# Nanobody substitutions against an Acidobacteriota nucleotidyltransferase domain-containing protein

Target sequence: MPAETYEKIVALCRKYRIRELSLFGSRVRGDFNDASDYDFLVDFFPDARIGLFEFSGIQIELQDMLGHRVDLVPKIGLKPIIKNRVLSEAKIIYEG

Starting nanobody, numbered sequentially along the chain: QVQLQESGGGLVQAGGSLRLSCAAAGRTFSITAMGWFRQAPGKEREFVGTMSRDGSYTYYADSVKGRFIISRDNAKNTVYLQMNSLKPEDTAVYYCAAEVLNPRTGDYTTYWGQGTQVTVSS

Folding the sequences together gives this model.
């Protein structure tokens, strides 16, 4: 990931009161191609008060920064079936 | 405590324009943002765009950016979606949504309209 892109992601995380942002899926496993999505796992500070519209906006901002489709998944929204696998492979890229 | 009514849908030729309206009633002072989603047959409901009440954010989905414009009339408690350069892939039921923040708990509640059909023919 280019340093300029990472700096923009850090600024976004601070703006929206993100506590933890992790990458998972093909971008972590190394089995991605140029068309592959970015899969992010996100956890917000309790005082962030992020609603449906603002969450959609964060996903769009990340897509603009990365030039690829982004799937932004709240950590509390992980389904139990896949939770352990996702958490075990996830790599933290930002902690607030 | 918030009721939403969409209007302005219909049939239009590709390249044409439509303006959707969403009138809010009830406890409209509590609304923090309004926006639009759409759902094509056999597909998941997708985000189209939003505008916050205080102007702190406005977002559009990439598929509509530059073609669709959200605006508000605060006196009428109404949000609009101006849809220009329409394409057949814009065919969907368009839903208005409003978000209400409970300032005591910090929780959001989302209210939805019934939807209005937009059909774009070639």
């Amino acid at each position: 990931m280019p340093a300029e892109t990472y700096e923009k992601i850090v600024a976004l995380c601070r703006k929206y009161r993100i506590r933890e942002l992790s990458l998972f899926g093909s971008r972590v496993r190394g089995d991605f191609n140029d068309a592959s999505d970015y899969d992010f796992l996100v956890d917000f500070f309790p005082d962030a008060r992020i609603g449906l519209f603002e969450f959609s906006g964060i996903q769009i901002e990340l897509q603009d920064m990365l030039g690829h489709r982004v799937d932004l998944v709240p950590k509390i929204g992980l389904k139990p079936i896949i939770k352990n696998r996702v958490l075990s492979e996830a790599k933290i890229i930002y902690e607030g | 405590q918030v009721q939403l009514q969409e209007s302005g849908g219909g049939l239009v030729q590709a390249g044409g324009s439509l303006r959707l309206s969403c009138a809010a009633a009830g406890r409209t002072f509590s609304i923090t943002a309004m926006g639009w989603f759409r759902q094509a047959p056999g597909k998941e409901r997708e985000f189209v765009g939003t505008m916050s009440r205080d102007g702190s954010y406005t977002y559009y989905a990439d598929s509509v950016k530059g073609r669709f414009i959200i605006s508000r009339d605060n006196a009428k408690n109404t949000v609009y979606l101006q849809m220009n350069s329409l394409k057949p892939e814009d065919t969907a039921v368009y839903y208005c949504a409003a978000e209400v923040l409970n300032p005591r708990t910090g929780d959001y509640t989302t209210y939805w309209g019934q939807g209005t059909q937009v059909t774009v023919s070639s």

All structures and binding effects here come from computed models of the complex, not from measurements.

## Round 1

Problem: With the starting nanobody as the template, what does Val100Ile in CDR3 do?

Solution: Predicted affinity is essentially unchanged, so the template stays. Neither side chain makes lasting contact with the target, which probably leaves the extra methyl group nothing to act on.

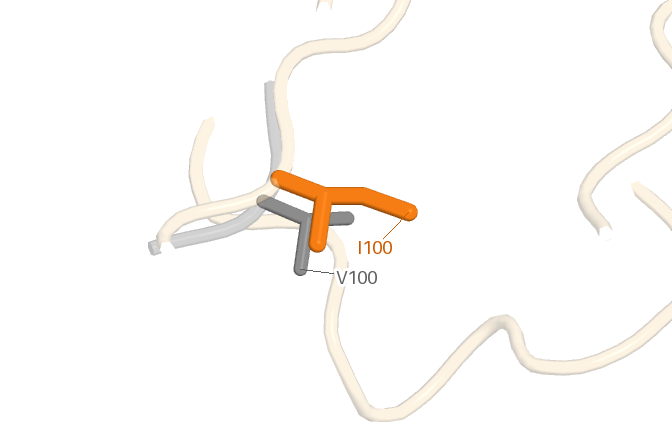
Val100Ile, with the old side chain gray and the new orange; target residues, blue in the close-ups, are too distant to appear here. Dashes in these pictures mark polar contacts in a single prediction; the text counts only contacts that most of the models share.

## Round 2

Problem: How does Tyr59Glu/Gly106Ser, in CDR2 and CDR3, compare with the template?

Solution: It scores far below and is dropped. The binder's Tyr59 hydrogen-bonds to target Tyr16 and Glu61 and rests against Gly57 and Glu61, while its Gly106 only grazes target Arg49. The variant has no reliable pose. A carboxylate beside Glu61 may be repelled, although the two substitutions cannot be separated.

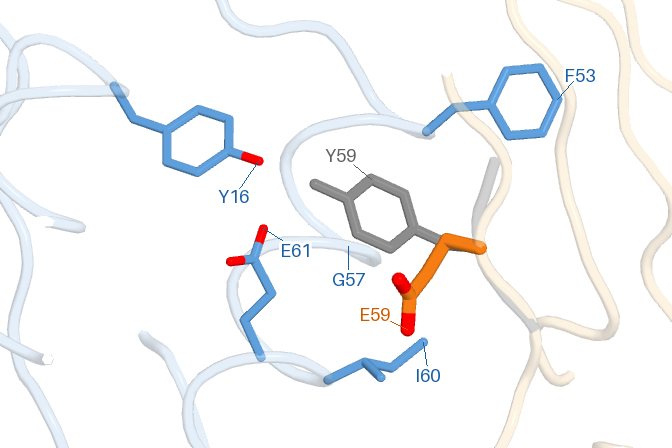
Tyr59Glu laid onto the earlier pose, with target Tyr16, Gly57 and Glu61.

## Round 3

Problem: What follows from Gly35Ser in CDR1 together with Tyr57Val in CDR2?

Solution: Predicted affinity falls sharply, and the template is kept. The binder's Gly35 lies just within reach of target Phe53, and its Tyr57 packs against target Glu54. With no trustworthy model of the variant, crowding Phe53 and losing the ring's contact both remain possible causes.

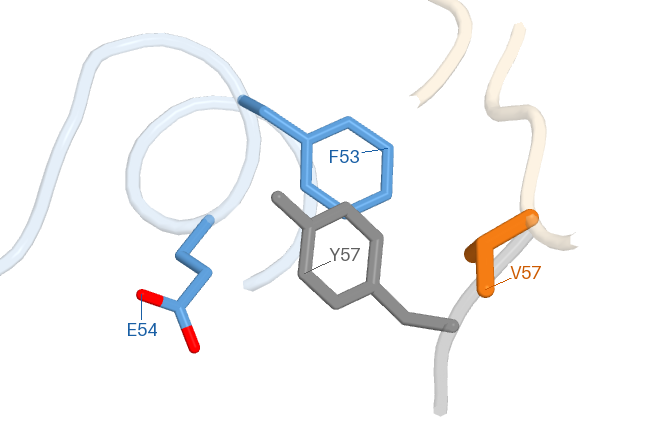
Tyr57Val with target Phe53 and Glu54.

## Round 4

Problem: CDR3 receives Asn102Gly/Gly106Trp. What is the predicted effect?

Solution: It is strongly positive, and this variant becomes the template. Where glycine offered almost nothing, Trp106 packs against target Phe44, Ile50, Phe55, Pro74 and Ile76, and forms a main-chain hydrogen bond with Ile50. Gly102 bonds through its backbone to target Arg49, whereas asparagine had no stable contact.

Nearby, the binder's Thr105 gains contacts with target Phe44 and Phe45, while its Tyr108 lets go of Arg49. Burying a large indole in a hydrophobic patch is a plausible source of the gain, though glycine may contribute.

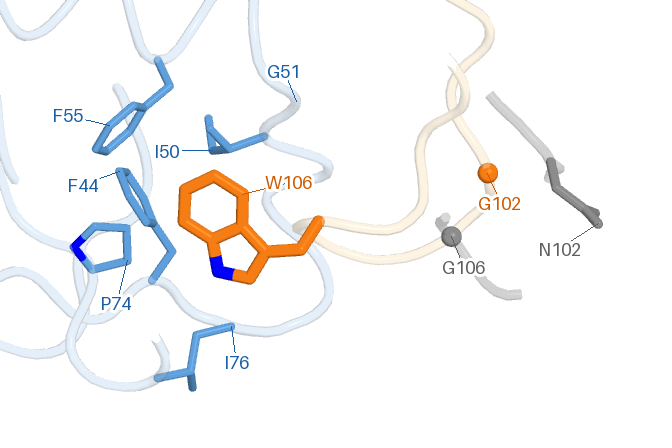
Gly106Trp and Asn102Gly, the old binder laid onto the new pose, with target Phe44, Ile50, Phe55, Pro74 and Ile76.

## Round 5

Problem: How does the template respond to Gly35Val in CDR1 and Pro103Ser in CDR3?

Solution: Predicted affinity is much lower, so neither is retained. Val35 now presses on target Phe53, but the pose shifts: the binder's Ala33 and Thr50 lose that ring, and its Phe47 loses target Ile60. New contacts from the binder's Arg53 evidently do not compensate. Ser103, like proline, only brushes the target. Valine may take up space that Phe53 needs, though removing proline could also loosen CDR3.

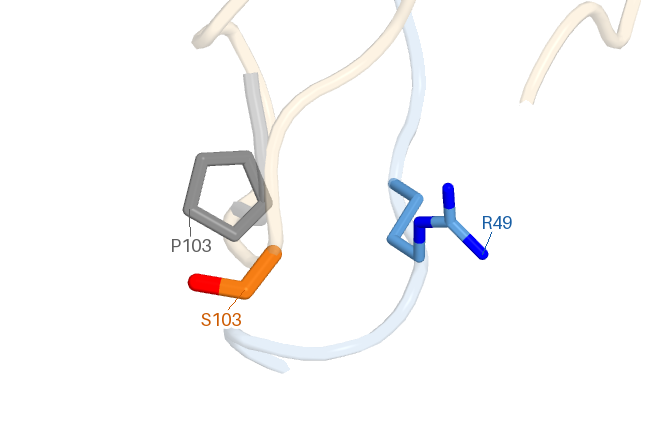
Pro103Ser with target Arg49.

## Round 6

Problem: Does removing a CDR3 hydroxyl through Tyr108Phe matter?

Solution: The predicted effect is neutral, and tyrosine stays. Both rings lie against target Gly51 and Leu52, suggesting that the hydroxyl adds little in this template.

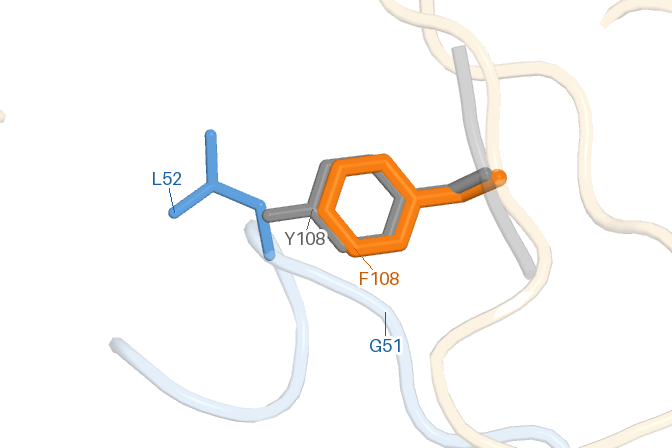
Tyr108Phe with target Gly51 and Leu52.

## Round 7

Problem: Where does Tyr59Phe/Arg104Lys, spanning CDR2 and CDR3, stand against the template?

Solution: It scores about level and is not adopted. Phe59 keeps the packing on target Gly57 and Glu61 but cannot hydrogen-bond to Tyr16 or Glu61. Lys104 touches target Pro46 more lightly than arginine did, and the binder's Asp62 gains a bond to target Gln63. The tyrosine's hydrogen bonds appear dispensable, unless other changes offset their loss.

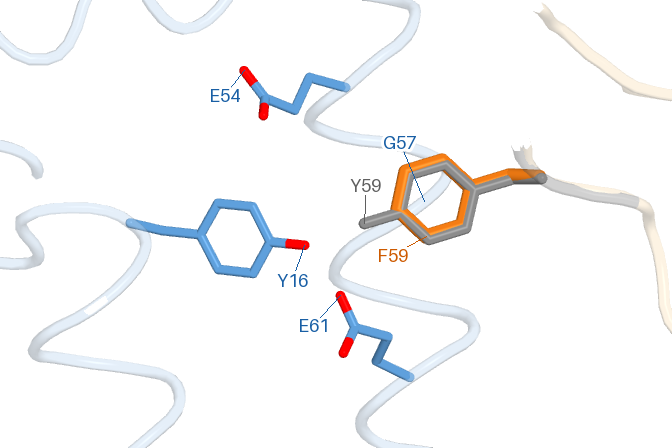
Tyr59Phe with target Tyr16, Gly57 and Glu61.

## Round 8

Problem: What happens with Tyr59His in CDR2?

Solution: Predicted affinity rises, making this the new template. His59 still packs on target Gly57 and Glu61 and hydrogen-bonds to Glu61, giving up only Tyr16. Two CDR2 neighbors gain hydrogen bonds: the binder's Ser56 backbone to target Lys15, and its Tyr57 to target Glu54. The smaller polar ring may let the loop settle more favorably against this acidic helix.

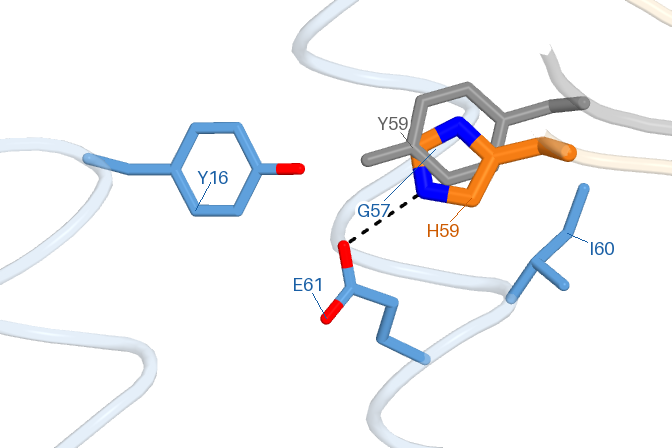
Tyr59His with target Tyr16, Gly57, Ile60 and Glu61.

## Round 9

Problem: How do the adjacent CDR3 substitutions Asp107Trp/Tyr108Leu fare?

Solution: Their predicted effect is strongly negative, and both are discarded. In the template, Asp107 scarcely reaches target Ile50, while Tyr108 covers target Gly51 and Leu52. The variant cannot be placed with confidence. Leucine may be a poor replacement for a flat ring, or the added tryptophan may disturb the loop.

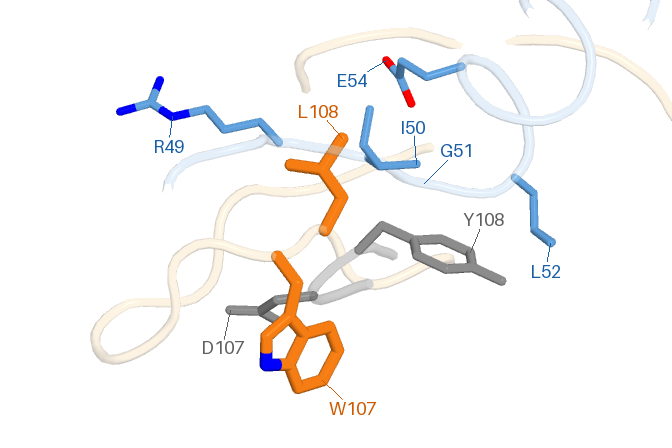
Tyr108Leu and Asp107Trp with target Ile50, Gly51 and Leu52.

## Round 10

Problem: What results from pairing Thr50Ser in CDR2 with Gly102Asp in CDR3?

Solution: The pair scores far below the template, which stands. The binder's Thr50 packs against target Phe53, and its Gly102 backbone bonds to target Arg49. No dependable pose emerges, so the explanation is tentative: serine lacks a methyl group for packing, and aspartate restricts the backbone more than glycine.

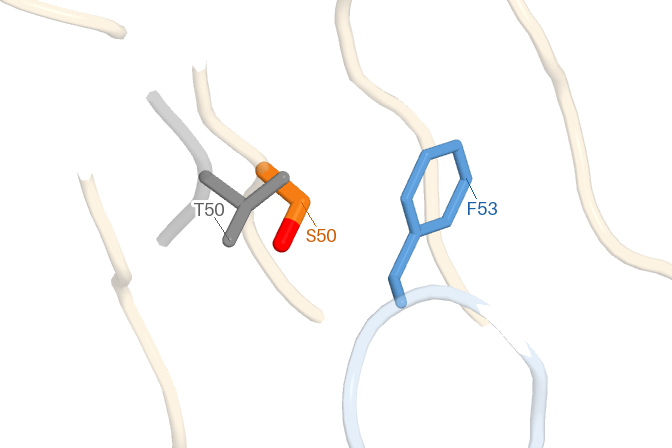
Thr50Ser with target Phe53.

## Round 11

Problem: How does predicted affinity respond to Gly102Ile/Pro103Leu in CDR3?

Solution: It falls steeply, and the template is unchanged. The binder's Gly102 and Pro103 sit beside target Arg49, with proline also skimming Pro46 and Asp47. The variant's binding mode is uncertain. Glycine and proline often shape turns, so two bulky replacements could distort this one.

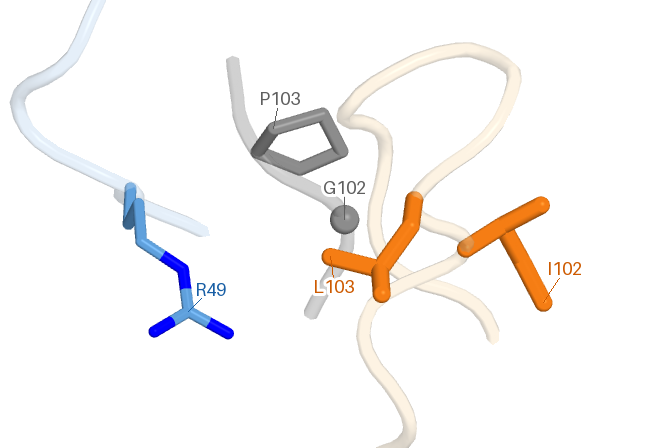
Pro103Leu and Gly102Ile laid onto the earlier pose, with target Arg49.

## Round 12

Problem: What is the result of Ala33Gly in CDR1 with Thr105Val in CDR3?

Solution: The variant scores above the template and replaces it. Gly33 makes only slight contact with target Phe53, where alanine packed against it. Val105 loses threonine's side-chain hydrogen bonds to the target backbone, but packs on target Phe44, Pro46, Ala48 and Ile50 and forms main-chain bonds with Pro46 and Ala48. Valine may suit these nonpolar surroundings, or glycine may give Phe53 more room; neither is tested alone.

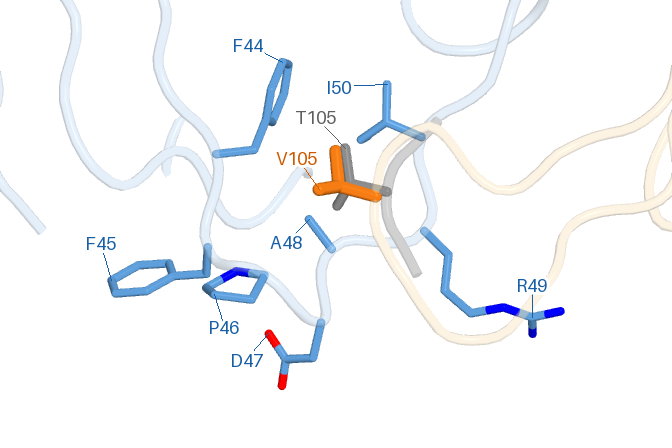
Thr105Val with target Phe44, Pro46, Ala48 and Ile50.

## Round 13

Problem: How does His59Asp/Arg104Ile, in CDR2 and CDR3, affect the design?

Solution: Predicted affinity is far lower, and the pair is set aside. Asp59 exchanges histidine's packing and hydrogen bond for a negative charge near target Glu61. The binder's Ser56 and Tyr57 also lose their holds on target Lys15 and Glu54. Ile104 is as peripheral as arginine, so repulsion is the likelier cause, consistent with glutamate in round 2.

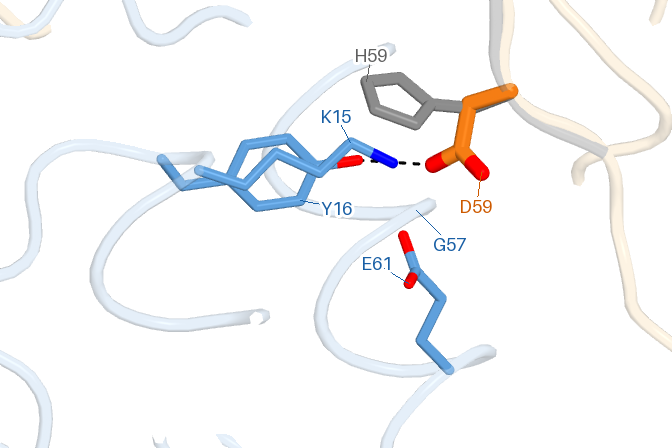
His59Asp, the old binder laid onto the new pose, with target Lys15, Gly57 and Glu61.

## Round 14

Problem: What do Gly35Pro in CDR1 and Leu101Ile in CDR3 do together?

Solution: The predicted effect is large and negative, so neither carries forward. The binder's Leu101 packs on target Arg49 and Glu54 and bonds to Arg49 through its backbone. Isoleucine's branching could upset that fit, while proline could crowd target Phe53 or strain the binder's backbone. Without a credible pose, the cause stays open.

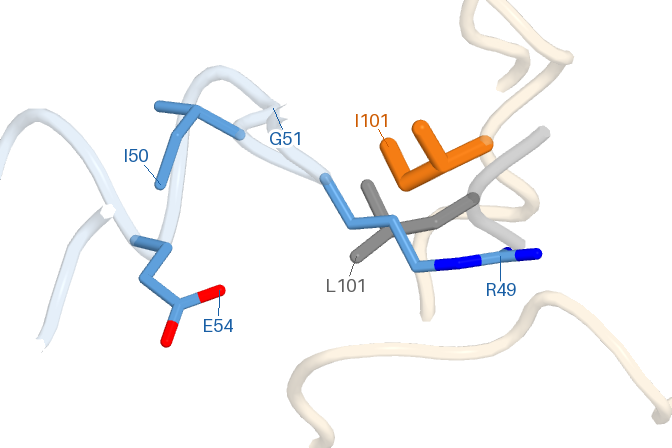
Leu101Ile with target Arg49 and Glu54.

## Round 15

Problem: How does Gly35Asn/Tyr108Glu, in CDR1 and CDR3, score?

Solution: It scores far below the template and is rejected. The model offers no convincing placement. Glutamate would put a charge where the binder's ring covered target Gly51 and Leu52, and asparagine would add polar bulk near target Phe53. All four replacements of Gly35 accompany large predicted losses, although each comes with a second substitution.

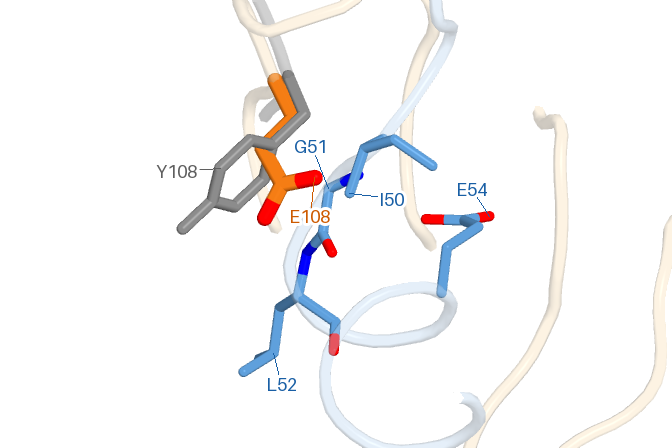
Tyr108Glu laid onto the earlier pose, with target Gly51, Leu52 and Glu54.

## Round 16

Problem: What happens when His59Tyr restores the original CDR2 residue?

Solution: Predicted affinity holds about steady, and histidine remains. Tyr59 regains the hydrogen bond to target Tyr16 and keeps the contacts with Gly57 and Glu61. The contacts do not explain why histidine's advantage in round 8 is absent here; it may depend on the rest of the template.

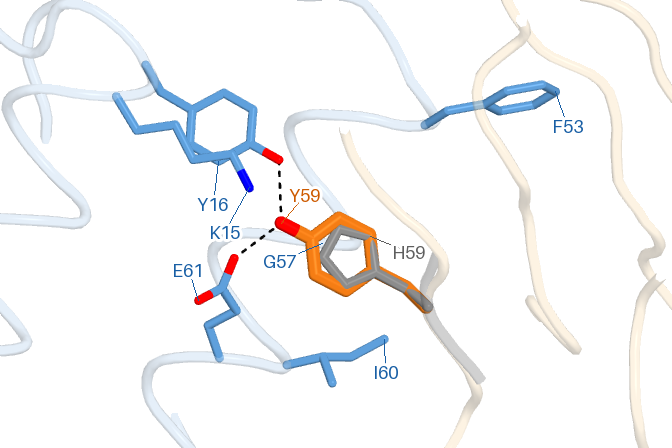
His59Tyr with target Tyr16, Gly57 and Glu61.

## Round 17

Problem: What is the effect of Trp106Leu in CDR3?

Solution: Predicted affinity falls by a wide margin, so tryptophan stays. Leu106 keeps the main-chain bond to target Ile50 and packs on Ile50, Gly51, Phe55 and Pro74, but no longer reaches Phe44 or Ile76. The binder's Ser56 and Leu101 also lose their backbone bonds to the target. This single substitution suggests that the patch needs a large side chain as well as a hydrophobic one.

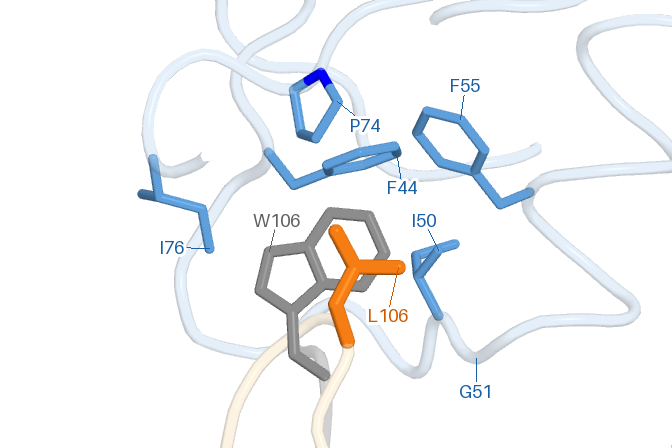
Trp106Leu with target Phe44, Ile50, Phe55, Pro74 and Ile76.

## Round 18

Problem: How does Tyr57Phe/Val105Ala, in CDR2 and CDR3, compare with the template?

Solution: Its predicted affinity is lower, and it is not kept. Phe57 cannot hydrogen-bond to target Glu54 and lies against Lys15 and Tyr16 instead, while the binder's Ser56 loses its bond to Lys15. Ala105 retains both main-chain bonds but packs only on target Ala48, giving up Phe44, Pro46 and Ile50. Either loss could account for the result.

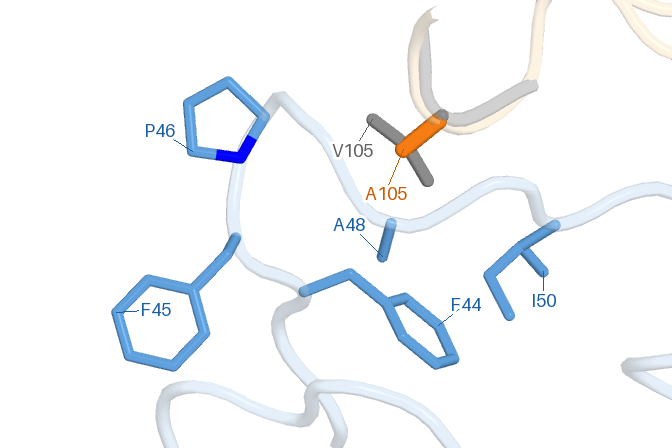
Val105Ala with target Phe44, Pro46, Ala48 and Ile50.

## What this target wants from a binder

The best design is the template from round 12, carrying Ala33Gly/Tyr59His/Asn102Gly/Thr105Val/Gly106Trp. Its interface is modelled with confidence, and its predicted affinity is far higher than the starting nanobody's.

Final sequence: QVQLQESGGGLVQAGGSLRLSCAAAGRTFSITGMGWFRQAPGKEREFVGTMSRDGSYTHYADSVKGRFIISRDNAKNTVYLQMNSLKPEDTAVYYCAAEVLGPRVWDYTTYWGQGTQVTVSS

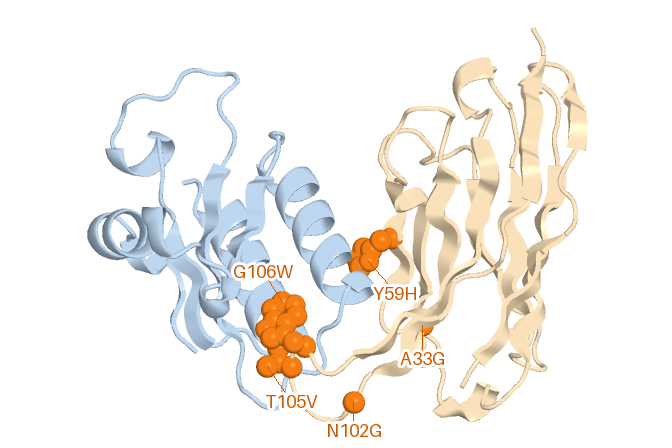
The final complex, target pale blue and binder pale orange, with side chains that differ from the start as orange spheres.

The predictions most clearly favor tryptophan at binder position 106, spanning target Phe44, Ile50, Phe55, Pro74 and Ile76. Beside it, they favor Val105 for nonpolar packing, an aromatic ring at 108 over target Gly51 and Leu52, and Leu101 and Gly102 for backbone bonds to target Arg49.

Target Phe53 is enclosed by the binder's Phe37, Thr50, Ala97 and Glu99, and appears to need the room left by Gly35. Along the target's acidic helix, the models favor the binder's Tyr57 against Glu54 and a ring at 59, preferably histidine or tyrosine, against Gly57 and Glu61. Framework Lys65 adds a salt bridge to target Asp64.

The predictions argue against a smaller side chain at binder position 106. Less firmly, because the evidence comes from paired substitutions, they also argue against acids at 59, any side chain at 35, replacing Gly102, shrinking Val105 and losing the ring at 108.